User: The target is holo-[acyl-carrier-protein] synthase from Bacillota.

Target sequence: MIRGIGTDIVEIERIKKAIKSNPNFINRFFTQKEIEYFKLRKFNANTISGNFAAKEAVSKALGSGFRGFGLKDIEVLRDELGKPIVNLSDKLYKMFNLDNYNIFISISHSNTDAIAYAIIEVI

Starting minibinder: SILDSPYPYLFVIEFEVLVSKVLAVAAEILAIFAANPSHGNSSSAHFHPQPGGKVRVRITVRIRRIDAAERRHLRSLRRLKRRFAVR

Predicted structure:
């Protein structure tokens, strides 16, 4: 059964400015595995903004946005086919009573924005 | 967004649907969210099982600034409620 849906739209220029003005921005908000993926993508701003938007969309689909947990609690990677994969920290499983669930996300870009959608399904 | 100030405008649209309609309602909500991208908007929907084969749907839209595009967005969601709401 569908538990929640979330969306987020992030201006890519706002992400660029955040990285430039705060040299710890990436290390603070992204996991080491996400940073390794960003290295493969040469720290492309579209990719970073997409992961940021996806984290925001998942937080909204959970029901509150980032209240009591942070951006690192939601990890966004890619499978071999380039399909987005979401991993949640153990903290989120407890906080939201997530026993048997699926998370589906979609990430896309325009010239100026990264857009993400998240659907959370309880099995 | 964590990058931005809080959104000053909050709109909640809440209604019940038959459990058999949940997938159709979810698909329509996604289509509406996708069709109305706007900077600073934040949209979500939650589905809560209810007695009698019903599901309560709560759609939350947070808006930084109300304009014609945002009014159309809200109107599309209200039209969806009229199509699927029980009663």
């Amino acid at each position: 059964m569908i538990r929640g849906i979330g969306t987020d739209i992030v201006e890519i220029e706002r992400i660029k400015k955040a990285i430039k003005s705060n040299p710890n921005f990436i290390n603070r908000f992204f996991t080491q595995k996400e940073i390794e993926y960003f290295k493969l993508r040469k720290f492309n701003a579209n990719t970073i903004s997409g992961n940021f938007a996806a984290k925001e969309a998942v937080s909204k689909a959970l029901g509150s946005g980032f209240r009591g947990f942070g951006l690192k609690d939601i990890e966004v990677l890619r499978d071999e086919l380039g399909k987005p994969i979401v991993n949640l920290s153990d903290k989120l499983y407890k906080m939201f009573n997530l026993d048997n669930y699926n998370i589906f996300i979609s990430i896309s870009h325009s010239n100026t924005d990264a857009i993400a959608y998240a659907i959370i399904e309880v099995i | 967004s964590i990058l931005d100030s809080p959104y000053p405008y909050l709109f909640v649209i809440e209604f019940e649907v038959l459990v058999s309609k949940v997938l159709a309602v979810a698909a329509e909500i996604l289509a509406i969210f996708a069709a109305n991208p706007s900077h600073g908007n934040s949209s979500s929907a939650h589905f809560h099982p209810q007695p009698g084969g019903k599901v309560r749907v709560r759609i939350t839209v947070r808006i930084r600034r109300i304009d014609a595009a945002e009014r159309r967005h809200l109107r599309s969601l209200r039209r969806l409620k009229r199509r699927f709401a029980v009663r």

Every effect on binding described here, like every structure, comes from computation rather than experiment.

Is the binder's A26Y variant predicted to be affinity-enhancing, affinity-reducing or neutral?

Reply: Affinity-reducing, by prediction. Binder Ala26, in the first helix, only grazes target Ile2 and Ile5. Tyrosine may be too bulky there, but the candidate cannot be placed reliably on the target. The starting design remains the parent, on which mutations are made.

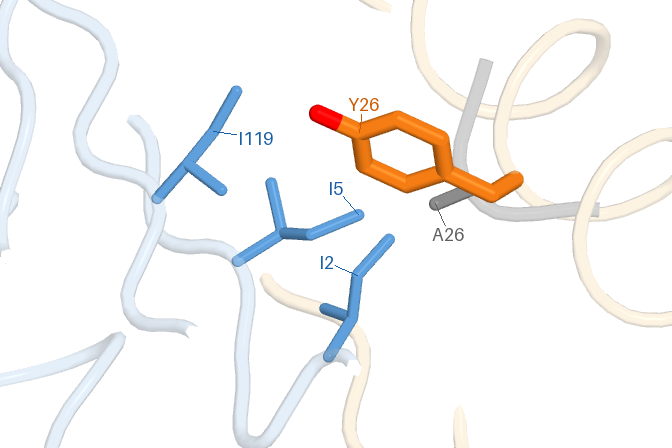
A26Y with target Ile2, Ile5 and Ile119, showing the old side chain in gray, the new one in orange and target residues in blue. Each close-up shows one of several predicted models, with close polar atoms joined by dashes; only those that persist from model to model count as bonds in the text.

User: Does modelled binding survive L3N, A34E and F47Y intact?

Reply: No, it is predicted to weaken greatly. In the parent, loop residue Leu3 rests against target Ile15 and Phe52, helical Ala34 against target Tyr117, and strand residue Phe47 against target Ile2, Arg3 and Ile5. Each mutation adds polarity to a largely nonpolar contact. No dependable complex emerges, and none can be blamed individually.

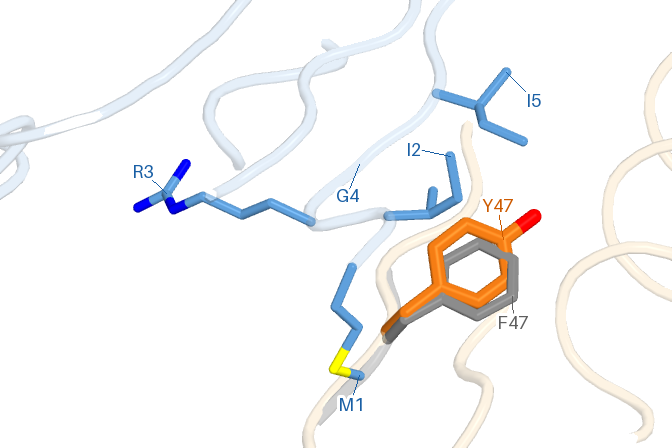
F47Y, overlaid on the parent's pose, with target Met1 through Ile5.

User: Is predicted binding stronger or weaker with L30Y?

Reply: Weaker, in the prediction. The binder's helical Leu30 nestles among target Ile5, Tyr117 and Ile119. A rigid ring with a hydroxyl may fit this hydrophobic patch less well, though its placement is uncertain.

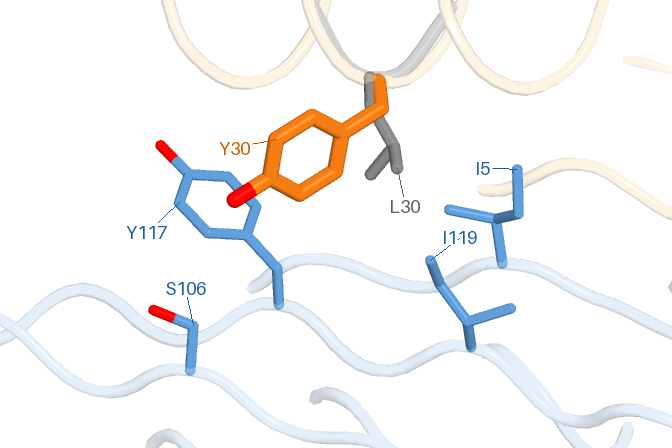
L30Y, overlaid on the parent's pose, with target Ile5, Ser106, Tyr117 and Ile119.

User: Would A26P be expected to mature affinity?

Reply: No, it sharply erodes predicted affinity. Binder Ala26 makes little contact, so the likelier cause is proline distorting the helix, since it lacks a backbone amide hydrogen. There is no trustworthy structure to confirm that.

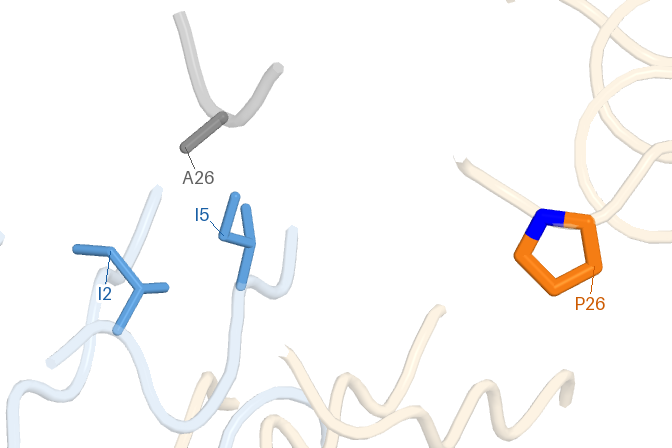
A26P, overlaid on the parent's pose, with target Ile2 and Ile5.

User: Does A26F compromise modelled recognition of the target?

Reply: Yes, predicted recognition is compromised, and the new contacts are unresolved. Both aromatic replacements for binder Ala26 lose ground, suggesting that bulk near target Ile2 and Ile5 matters more than tyrosine's hydroxyl.

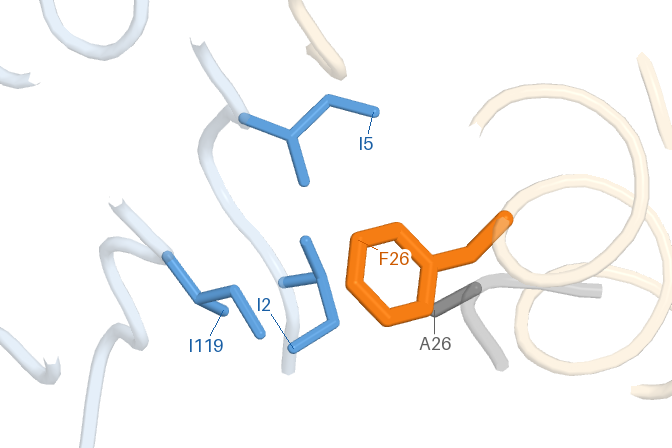
A26F with target Ile2, Ile5 and Ile119.

User: How do the predictions classify F47E: affinity-enhancing, affinity-reducing or neutral?

Reply: Strongly affinity-reducing, as computed. Binder Phe47, in the second strand, covers target Ile2 and Ile5 while its backbone pairs with target Arg3. The candidate's arrangement is unclear, but glutamate presumably removes that cover and puts a charge against a greasy surface.

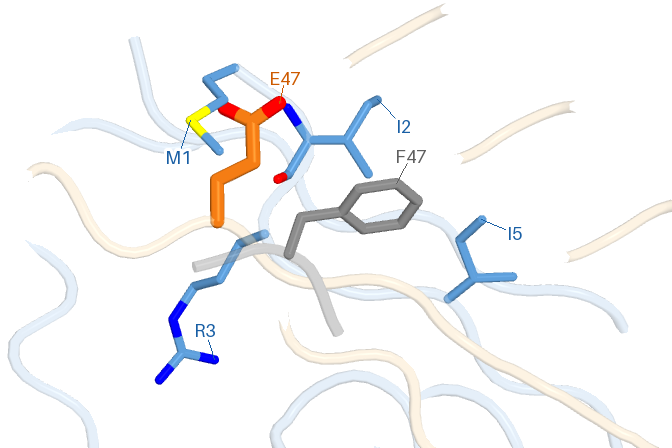
F47E, overlaid on the parent's pose, with target Met1, Ile2, Arg3 and Ile5.

User: Is binding expected to survive S44R intact?

Reply: No, predicted binding falls steeply. Binder Ser44, on the same strand, lies against target Lys60. Arginine could crowd the site and repel the lysine, although the modelling settles on no clear complex.

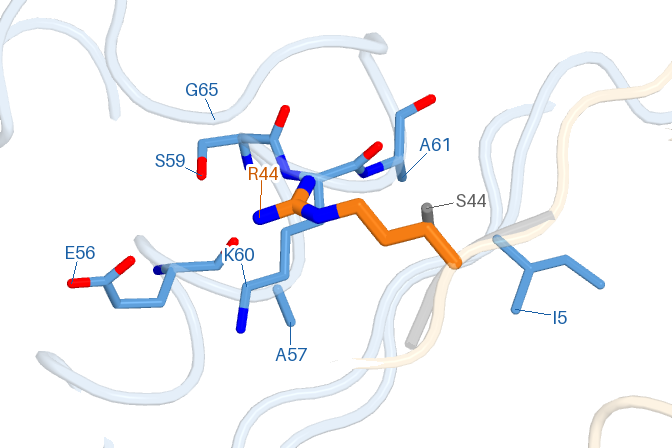
S44R, overlaid on the parent's pose, with target residues including Glu56, Lys60 and Ala61.

User: Which word fits computed binding with L23Q, L30Q and F47S: stronger or weaker?

Reply: Weaker, by a wide predicted margin. The binder's helical Leu23 only brushes target Ile2, but its Leu30 and Phe47 both meet target Ile5. Polar replacements probably strip away this hydrophobic contact, though their positions and separate effects are unknown.

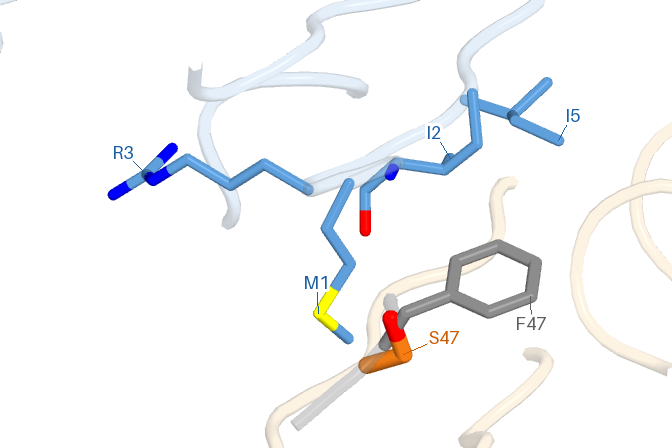
F47S, overlaid on the parent's pose, with target Met1, Ile2, Arg3 and Ile5.

User: Would L3Y, S43E and A45L together count as affinity-maturing in the model?

Reply: No, they severely erode predicted affinity. Binder Leu3 touches target Ile15 and Phe52, while binder strand residues Ser43 and Ala45 form backbone hydrogen bonds with target Thr7 and Ile5, respectively. Larger side chains might disturb this close pairing, but no reliable structure shows which mutation matters.

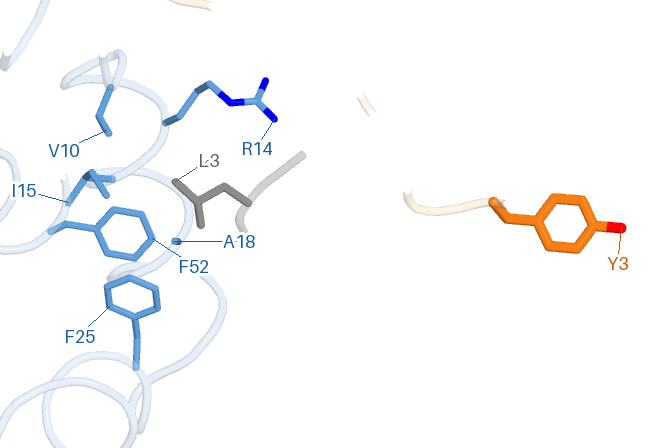
L3Y, overlaid on the parent's pose, with target residues including Arg14, Ile15 and Phe52.

User: Do A26L, L30S and R64D compromise predicted recognition?

Reply: Yes, modelled recognition suffers badly, leaving the binder's placement uncertain. Replacing binder loop residue Arg64 could relieve repulsion from target Arg14. However, the binder also gains bulk at position 26 and loses its hydrophobic Leu30, which may outweigh any relief.

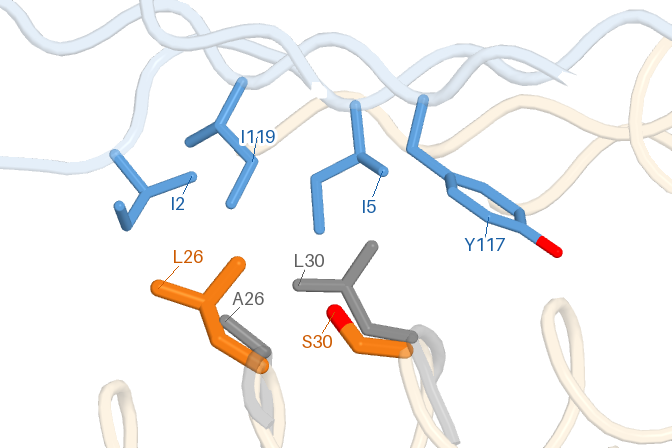
L30S and A26L, overlaid on the parent's pose, with target Ile2, Ile5, Tyr117 and Ile119.

User: Is the candidate with L3F, A26L and L30M modelled as affinity-enhancing, affinity-reducing or neutral?

Reply: Markedly affinity-reducing, by prediction. The binder's side chains facing target Phe52, Ile2 and Ile5 stay nonpolar, yet no convincing complex forms. Shape seems to matter as well as hydrophobicity, though the mutations cannot be separated.

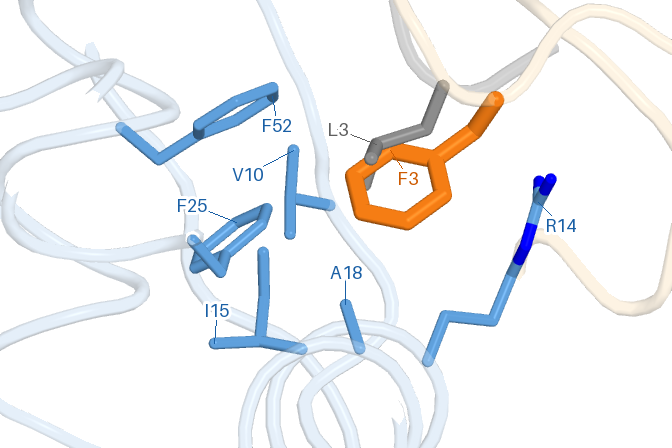
L3F with target residues including Arg14, Ile15, Phe25 and Phe52.

User: Does computed binding come through F33R, S42R and V55F intact?

Reply: No, it is expected to weaken drastically. The parent's helical Phe33 lies on target Ile5 and Thr7. From its strands, Ser42 hydrogen-bonds to target Lys60 and Val55 touches target Met1. The new geometry is undetermined, but positive charge plausibly suits neither of the first two sites, and phenylalanine may crowd the third.

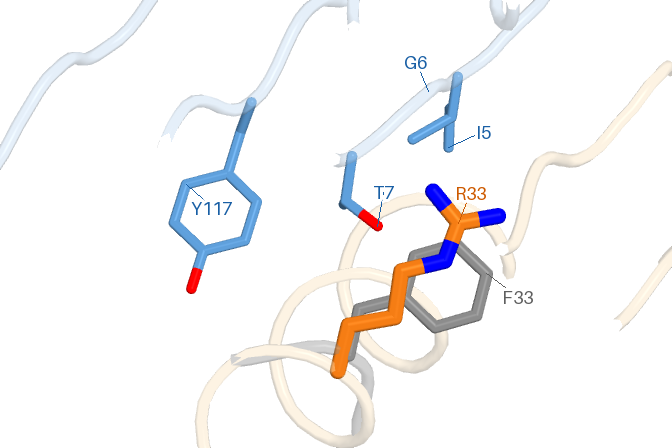
F33R, overlaid on the parent's pose, with target Ile5, Gly6, Thr7 and Tyr117.

User: With S38V, A45T and V55F, is modelled binding stronger or weaker?

Reply: Much weaker, as predicted. The binder's loop residue Ser38 skims target Ile9, its Ala45 pairs with target Ile5, and its Val55 meets target Met1. All grow larger, so crowding is possible, but the candidate has no settled placement. The parent is still the starting design.

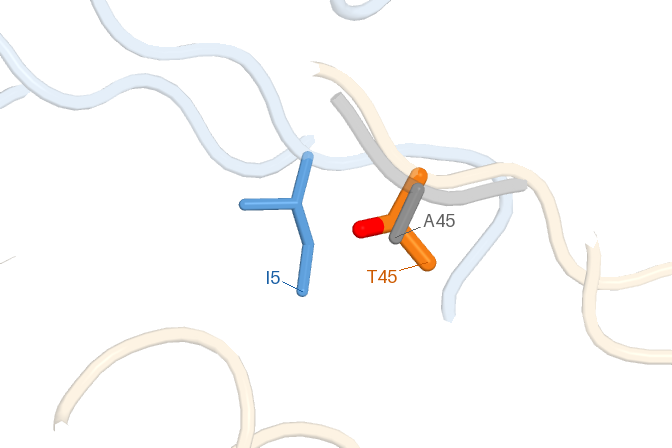
A45T, overlaid on the parent's pose, with target Ile5.

User: Would D4N be predicted to mature affinity?

Reply: Yes, predicted affinity rises greatly, and this candidate becomes the parent. Binder loop residue Asp4 forms a salt bridge with target Arg14, whereas Asn4 has no lasting target contact. Elsewhere, binder His39 gains contact with target Val10, and binder Val22 loses target Ile2. These shifts do not readily explain the gain.

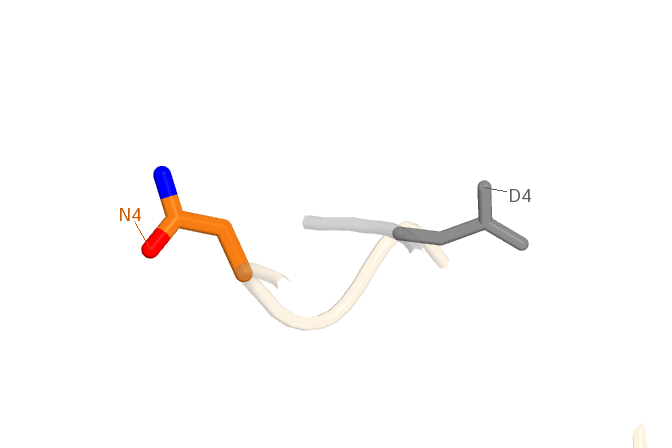
D4N, with the old binder overlaid on the new pose and no target residue near enough to draw.

User: Do L10P, P37L and H39P compromise computed recognition?

Reply: No, predicted recognition improves, so all three join D4N in the parent. In a binder loop, Pro37 touches target Ile115, while Leu37 also reaches target Ile9 and Tyr117. Binder Pro39 keeps target Ile9 but gives up histidine's contacts with target Val10, Glu11 and Asp113, including a hydrogen bond to Asp113.

Binder position 10, in the first strand, has no stable target contact either way. The binder's helix shifts its contacts too: Leu30 gains target Tyr117 and loses target Ile5 and Ile119, and binder Ile29 loses target Ile5. Leu37's wider hydrophobic reach could explain the gain, but no candidate isolates it.

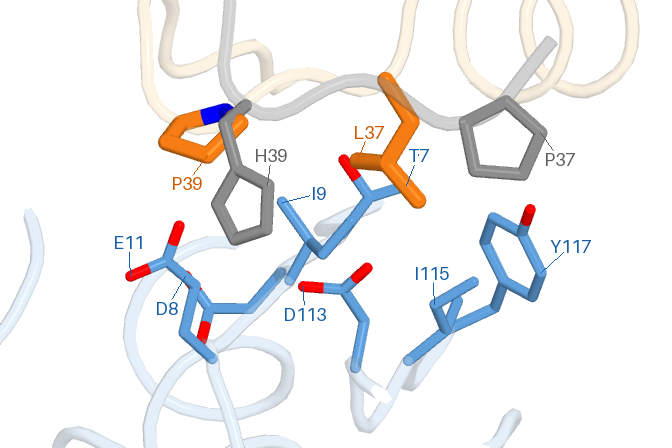
P37L and H39P with target residues including Ile9, Asp113, Ile115 and Tyr117.

User: Does E70T compute as affinity-enhancing, affinity-reducing or neutral?

Reply: Strongly affinity-reducing, in the model. Binder position 70, in the second helix, makes no consistent target contact with either side chain. Binder Leu30 and Leu37 lose target Tyr117, while Leu30 regains target Ile5 and Ile119 and binder Ser42 settles against target Lys60. Threonine favors helices less than glutamate, so an indirect effect is possible, but the cause is unclear.

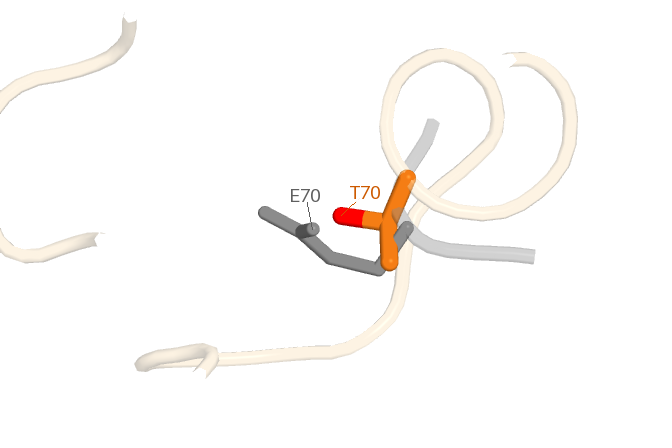
E70T, with no target residue near enough to draw.

User: Does predicted binding survive I2R, F33H and S42D intact?

Reply: No, modelled binding weakens. The binder's loop residue Ile2 touches target Phe29, whereas Arg2 makes a backbone hydrogen bond to target Glu56. Binder His33 keeps target Thr7 but loses target Ile5, and binder Asp42 turns a hydrogen bond with target Lys60 into a salt bridge. Binder Leu3 also loses its backbone hydrogen bond to target Arg14. The lost nonpolar contacts may outweigh the new polar ones.

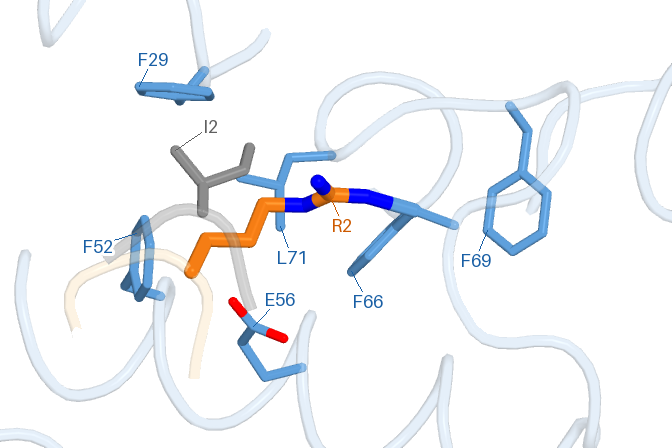
I2R with target residues including Phe29, Phe52, Glu56 and Leu71.

User: Stronger or weaker: what is the binding prediction for V19R, F33H and K54R?

Reply: Far weaker predicted binding, so the parent stays. The binder's helical Arg19 reaches target Met1, unlike Val19, while its strand position 54 makes no persistent contact either way. Binder Leu30 trades target Tyr117 for Ile5 and Ile119, and binder Ser43 gains backbone pairing with target Thr7. Binder His33 again loses target Ile5, which makes it a suspect, though it is never changed alone.

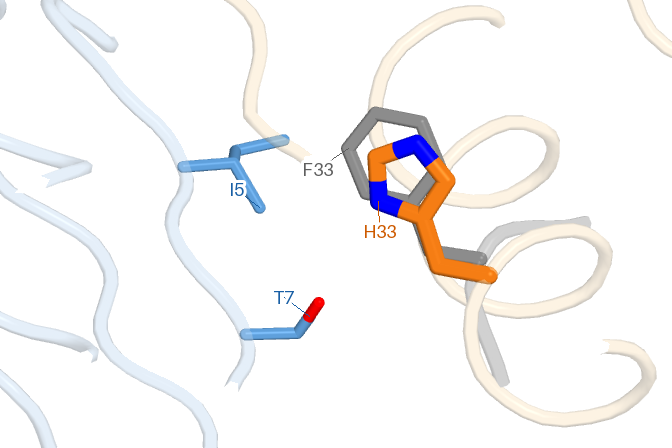
F33H with target Ile5 and Thr7.

User: Which design is best overall, and what does this target want from a binder?

Reply: The best carries D4N, L10P, P37L and H39P. It is predicted to bind far better than the start, with a confidently modelled interface.

Its sequence is: SILNSPYPYPFVIEFEVLVSKVLAVAAEILAIFAANLSPGNSSSAHFHPQPGGKVRVRITVRIRRIDAAERRHLRSLRRLKRRFAVR

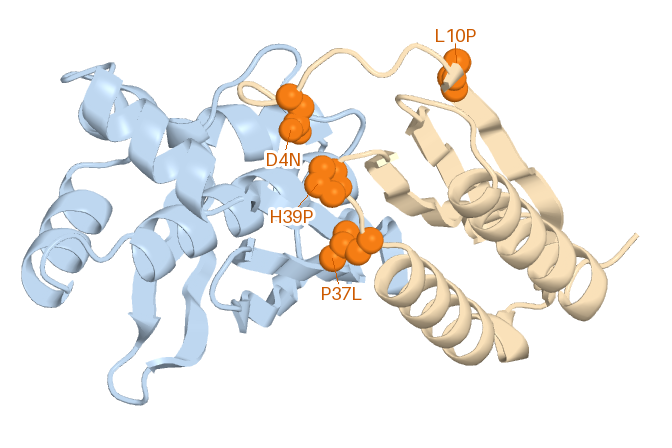
The whole final complex, with the target in pale blue, the binder in pale orange and side chains that differ from the start as orange spheres.

The predictions favor a binder strand that pairs with target Ile5 and Arg3 through the backbones of binder Ala45 and Phe47, with the phenylalanine ring covering target Ile2 and Ile5. Small polar residues, binder Ser42 and Ser44, sit beside target Lys60, and binder His46 hydrogen-bonds to the neighboring target backbone.

Around that strand, they favor well-fitted hydrophobic side chains: binder Phe33 on target Ile5 and Thr7, binder Leu30 and Ala34 on target Tyr117, and binder Leu37 across target Ile9, Ile115 and Tyr117. Binder Ile2 and Leu3 cover target Phe29, Ile15 and Phe52. Several of these preferences rest only on combined mutations. At binder position 4, neutral asparagine is favored over aspartate despite the lost salt bridge.

The predictions argue against aromatics or proline at binder position 26, tyrosine at 30, arginine at 44, glutamate at 47 and, even without direct target contact, threonine at 70.